Mutations in a nanobody designed against a Flavobacteriales 4a-hydroxytetrahydrobiopterin dehydratase

The starting design is a 118-residue nanobody (VHH) that lies across a largely helical face of 4a-hydroxytetrahydrobiopterin dehydratase from Flavobacteriales. All structures and binding outcomes here are computational estimates, and none has been measured. Numbering is sequential along each chain and follows no antibody scheme.

Target sequence: MISWKVKNDYLVKTFELSSFTECVDLLNEVTDIAEELQHHPDVSIKDYKYITFKLRTHDADAVTDQDWQLAKAIDDLQRSLS

Starting design: QVQLVEYGGGSVQAGGYLRLSCVASGSISRLNVMGWYRQAPGKERELVASIFRGGATKYADSVKGRFTISRDNAKNTVYLQMNSLKPEDTAVYYCAAVTFVYGSKEYWGQGTQVTVSS

In silico complex, binder last:
Amino acid sequence: MISWKVKNDYLVKTFELSSFTECVDLLNEVTDIAEELQHHPDVSIKDYKYITFKLRTHDADAVTDQDWQLAKAIDDLQRSLS
Amino acid sequence: QVQLVEYGGGSVQAGGYLRLSCVASGSISRLNVMGWYRQAPGKERELVASIFRGGATKYADSVKGRFTISRDNAKNTVYLQMNSLKPEDTAVYYCAAVTFVYGSKEYWGQGTQVTVSS
């Protein structure tokens, strides 16, 4: 299991999926969680199958427990989707 | 706490159909995944189908093309339309729900019997 990495005050993870559709599906489900928590990631999809989430707490200008909460939810959600 | 109650189980002849429903009630913050598992006598419980709040679905290979899962988020209800039933579909069907928002929590119903006779 690839873990989240703290880099330049962001919590970052890239998921390699099977297709662009799977990346969009994951993003749609993450959107639901982000709206519930009122805490939103930066997101990019590259090379059709790589989706990257970057998490930071803007008000704190750093990674906080809120970012780790979202990271865990994304991991659990992706495990359920796969 | 969340309580899940299944409806719609029963007996049917092979080739027939049944529609299961499961209603979630209680202190529901958000159910990210709802779905159906089944357990036949002497076998392990297996996933039949699951559906995510955002609409993504998963099915066991043995039911693809025959079963359809859907959900009504406003009613916290999940449905399983079971067509072209076979004797090997005979099992207790359990509703399950999962939330990820505040740590992973699983909820299970009591199960409903589905019996498919030749």

In CDR1, binder R30 forms salt bridges with target D32 and E36. In CDR2, F52 rests on target E29, S80 and L81, R53 pairs with D32, the backbone of G54 to A56 hydrogen-bonds to E29, and K58 reaches the backbone of S80 and S82. In CDR3, F100 lies against target A73, D76, L77 and S80, V101 against E36 and L37, and Y102 against L37. The V101 backbone also bonds to target Q69, and binder S104 to D76.

In trial 1, the V101R variant loses on predicted affinity against the starting design. Valine sits against target E36 and L37, whereas the arginine variant has no reliable pose. Although the acids nearby might seem to invite a positive charge, so long a side chain probably does not fit.

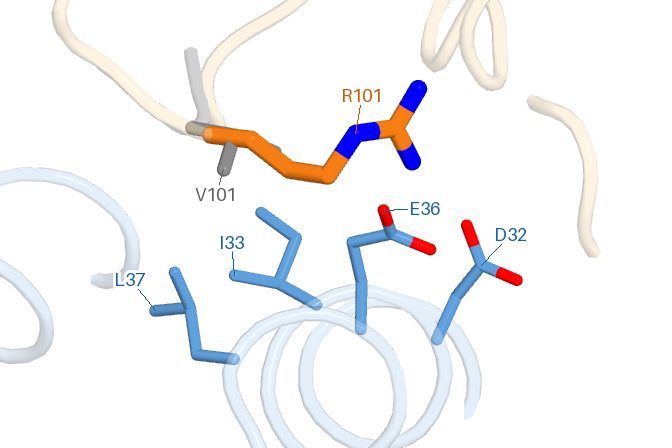
V101R near target D32, I33, E36 and L37, with the old side chain gray, the new one orange and target residues blue. Each close-up shows one of several predicted models, with close polar atoms joined by dashes; the discussion ignores those that don't recur across predictions.

Trial 2, K58V, brings no predicted change from the starting design, which is retained. Lysine's hydrogen bonds to the backbone of target S80 and S82 give way to nonpolar contact with L81. The exchange appears roughly even.

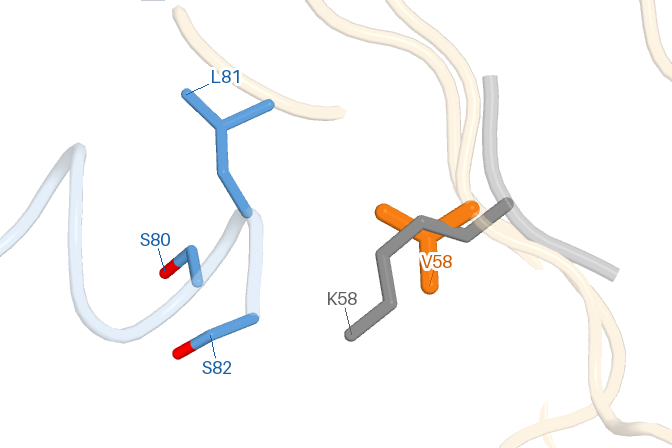
K58V with target S80, L81 and S82.

In trial 3, A56T is predicted to enhance affinity and becomes the best design so far. Alanine offers only a backbone hydrogen bond to target E29. Threonine keeps it, adds a side-chain bond to E29, and nestles against D25, E29 and L81. Having both a hydroxyl and a methyl plausibly suits this border between acidic and nonpolar surface.

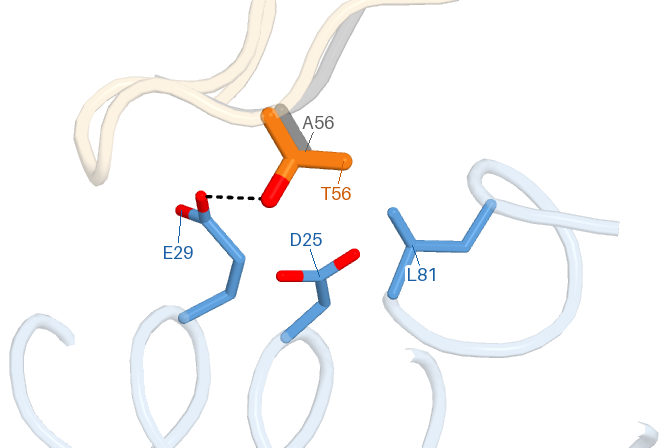
A56T with target D25, E29 and L81.

In trial 4, V101A wins on predicted affinity against the best design so far and is carried forward. Alanine gives up contact with target I33 but still meets E36 and L37. It also restores the backbone hydrogen bond to Q69, which is absent in the A56T design. A smaller side chain may let the loop settle more closely.

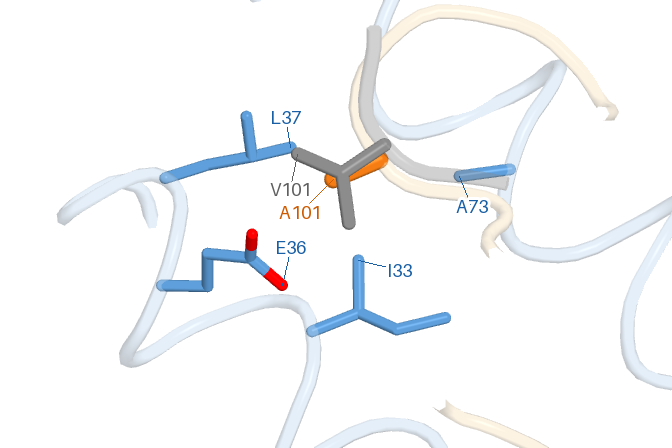
V101A with target I33, E36, L37 and A73.

Trial 5, S104R, is a large predicted regression from the best design so far. Serine hydrogen-bonds to target D76, and arginine could in principle form a salt bridge there, but the variant cannot be placed with confidence. Room may matter more than charge.

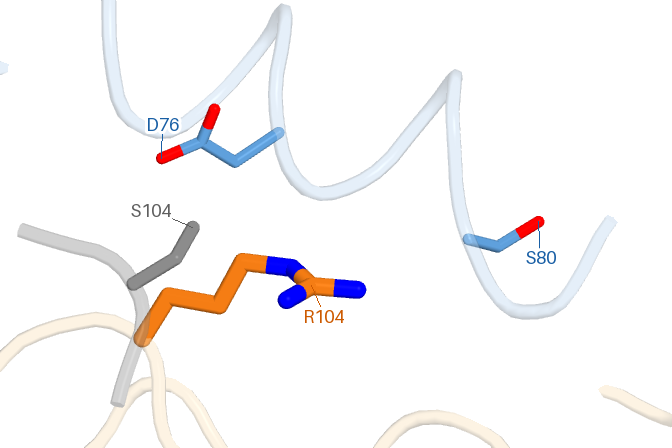
S104R with target D76 and S80.

In trial 6, Y102D is expected to reduce affinity relative to the best design so far. The tyrosine covers target L37, while aspartate makes no lasting contact. A short, negative side chain seems a poor partner for a leucine on an acidic face.

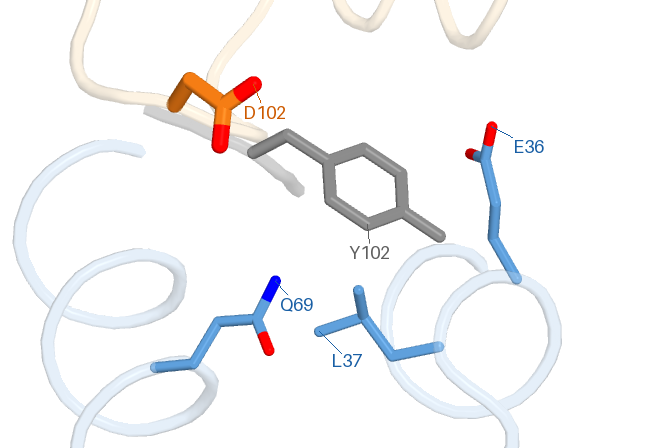
Y102D with target E36, L37 and Q69.

In trial 7, S104Y loses heavily on predicted affinity against the best design so far. The bond to target D76 disappears and the tyrosine finds no stable partner. The binder shifts, so that its F52 leaves target S80 and gains D25, and its R30 loses some contact with D32 and E36. Bulk at position 104 appears to disturb the whole fit.

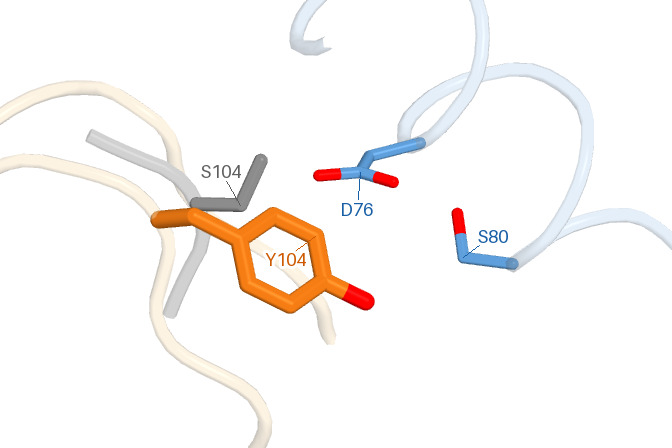
S104Y with target D76 and S80, the old binder laid onto the new pose.

Trial 8, S29K, is computed to be a steep decline from the best design so far. This CDR1 serine only grazes target E36, yet with lysine no dependable pose emerges. So faint an original contact does not explain the size of the loss.

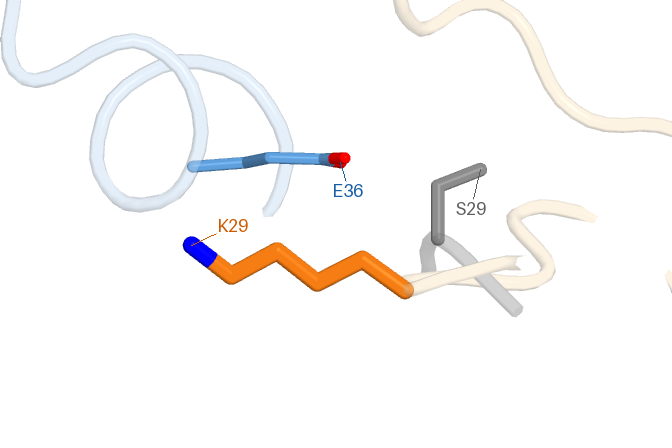
S29K with target E36, the variant laid onto the earlier design's pose.

In trial 9, F52N is predicted to cut affinity sharply compared with the best design so far. The phenylalanine spans target E29, L77, S80 and L81, and the asparagine variant has no well-defined placement. A small polar amide probably cannot replace the ring over those leucines.

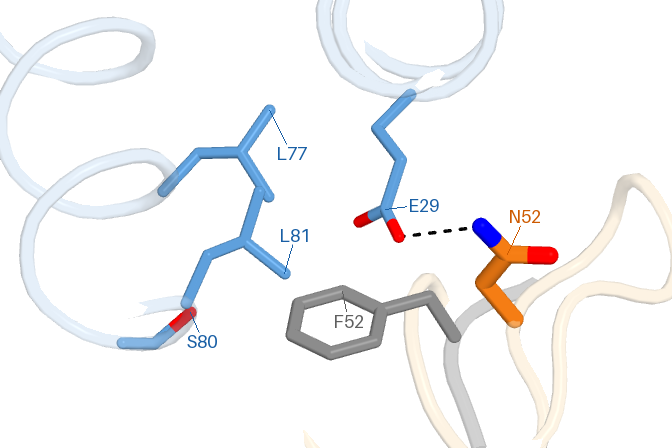
F52N with target E29, L77, S80 and L81.

In trial 10, A101I loses on modelled affinity against the best design so far. Isoleucine adds contact with target I33, but the backbone bond to Q69 is lost and binder F100 comes away from I33. Taken with valine and arginine, this suggests that position 101 prefers a small residue even when a larger one touches more surface.

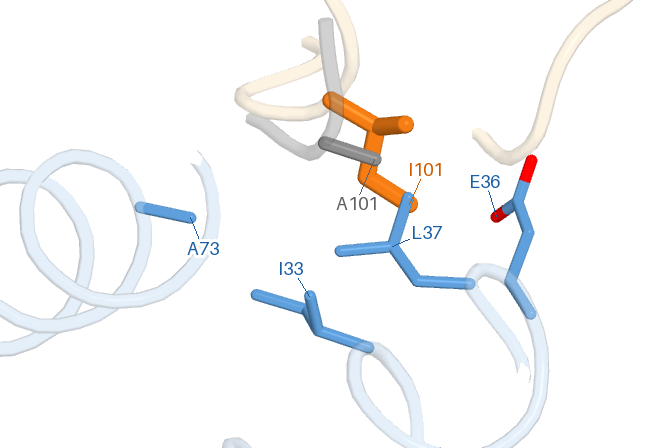
A101I with target I33, E36, L37 and A73.

Trial 11, S29G, is predicted to be level with the best design so far and is not adopted. The marginal contact with target E36 vanishes at no evident cost. This position apparently tolerates losing its side chain better than gaining a lysine.

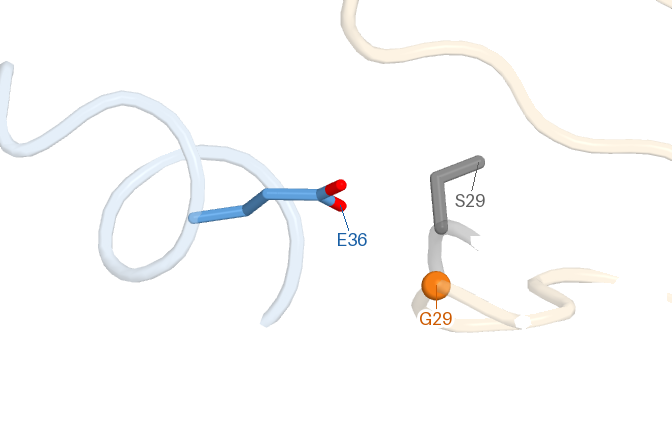
S29G with target E36.

In trial 12, S104N is expected to weaken binding greatly relative to the best design so far. Asparagine could in principle replace serine's hydrogen bond to target D76, but its complex is poorly defined. Even a modest increase in size seems too much here.

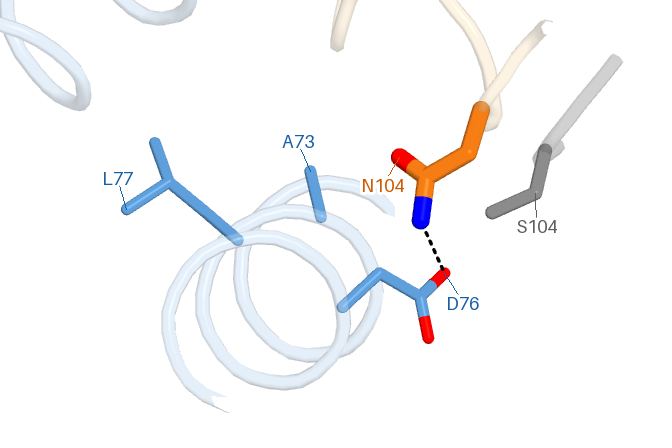
S104N with target A73, D76 and L77.

In trial 13, F100L ties on predicted affinity with the best design so far, so phenylalanine stays. Leucine holds on to target I33 and L77 but no longer reaches A73, D76 or S80. A new hydrogen bond from binder N32 to target E36 may offset the smaller footprint.

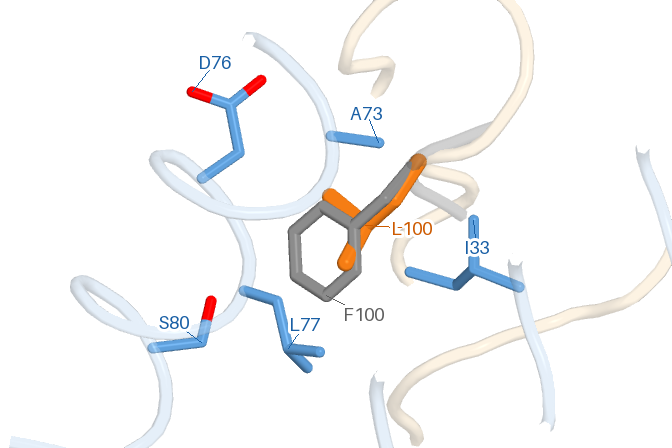
F100L with target I33, A73, D76, L77 and S80.

Trial 14, K58H/S104G, is modelled as a major setback from the best design so far. Beforehand, K58 bonds to the backbone of target S80 to S82, and S104 to D76. Afterwards there is no trustworthy pose. Glycine lacks the hydroxyl that bonds to D76, but the effects of the two mutations cannot be separated.

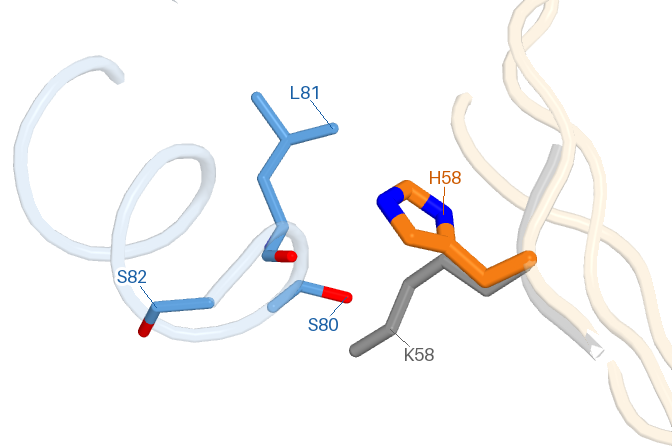
K58H with target S80, L81 and S82, the variant laid onto the earlier design's pose.

In trial 15, R53S is predicted to enhance affinity and becomes the best design so far. Arginine's salt bridge to target D32 is replaced by serine hydrogen bonds to both E29 and D32, along with a backbone bond to E29. A short donor seems to fit between these acids better than a long, flexible cation.

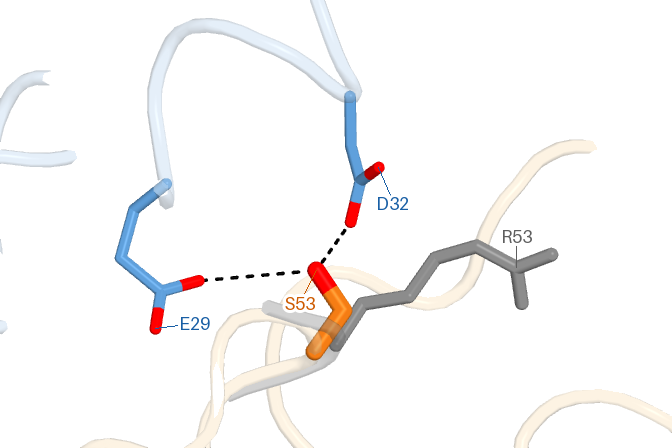
R53S with target E29 and D32.

In trial 16, R30Y/G54H wins on predicted affinity against the best design so far, and both mutations are kept. Y30 trades the salt bridge to target D32 for ring contact with D32 and E36. H54 retains glycine's backbone bond to E29, leans on N28 and E29, and bonds to the N28 backbone. Binder G55 loses its bond to E29, and F100 its contact with I33. Broader coverage of the helix may explain the gain, though neither mutation can be credited alone.

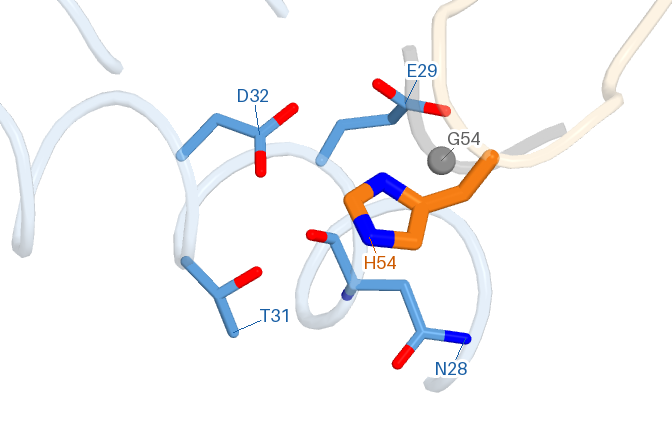
G54H with target N28, E29, T31 and D32.

Trial 17, S53N, shows no computed change from the best design so far, and serine remains. Asparagine keeps the bond to target D32 and the backbone bond to E29 but loses the side-chain bond to E29. Both it and binder H54 now rest on D32, which may compensate.

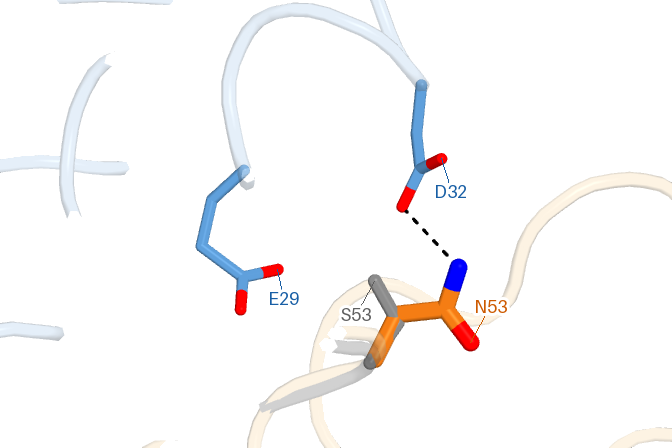
S53N with target E29 and D32.

In trial 18, Y102T is predicted to lower affinity compared with the best design so far. Tyrosine lies across target E36 and L37, whereas threonine merely brushes Q69. As with aspartate, the shorter side chain leaves L37 without this contact, which is the likely cost.

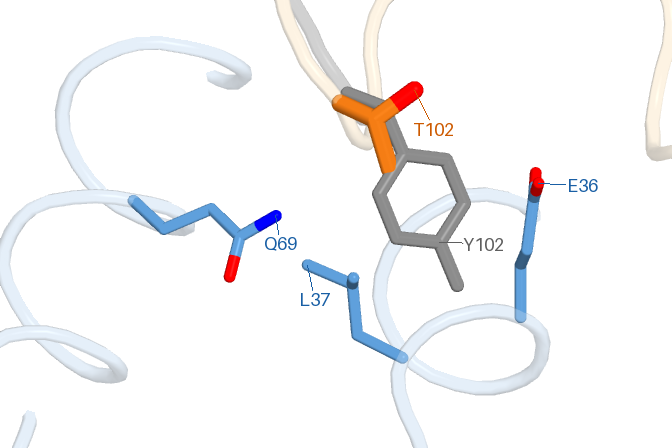
Y102T with target E36, L37 and Q69.

In trial 19, F100L loses by a wide margin on predicted affinity against the best design so far. Leucine touches target I33, D76 and L77 but not A73 or S80, and binder S104 loses its bond to D76, while CDR2 gains some contacts. The same mutation is neutral in trial 13, before R53S and R30Y/G54H, so its effect depends on the rest of the binder. The lost D76 bond may account for the difference.

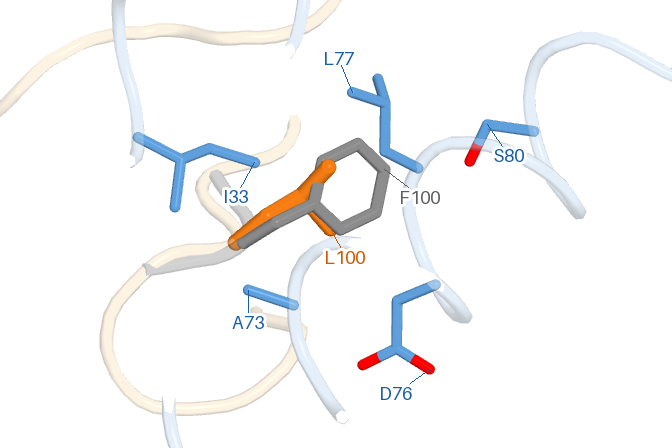
F100L with target I33, A73, D76, L77 and S80.

The best design overall comes from trial 16 and carries R30Y/R53S/G54H/A56T/V101A. It is predicted to bind far better than the starting design, and its interface is modelled with confidence.

Final design: QVQLVEYGGGSVQAGGYLRLSCVASGSISYLNVMGWYRQAPGKERELVASIFSHGTTKYADSVKGRFTISRDNAKNTVYLQMNSLKPEDTAVYYCAAVTFAYGSKEYWGQGTQVTVSS

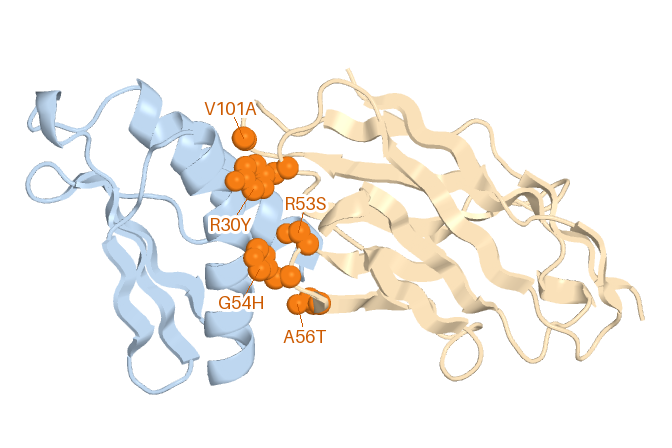
The whole final complex, with the target pale blue, the binder pale orange and the side chains that differ from the start as orange spheres.

For this target, the predictions favor aromatic cover on the nonpolar surface: binder F52 over target L77 and L81, F100 over A73 and L77, and Y102 over L37. Beside these rings they favor small residues, with alanine at binder position 101 and serine at 104, where it bonds to target D76. Along the acidic helix, they favor a short hydrogen-bonding residue at binder 53 facing target E29 and D32, threonine at 56 next to L81, and Y30 with H54, tested only as a pair. Binder position 58 accepts lysine or valine, and 29 serine or glycine.

The predictions argue against enlarging binder positions 101 or 104 and against replacing the rings at 52, 100 or 102 with smaller side chains, although leucine at 100 is tolerated in one background. They also discourage adding positive charge simply because the target is acidic: arginine at 101 or 104 and lysine at 29 all lower predicted affinity, and the final design does without the starting salt bridges.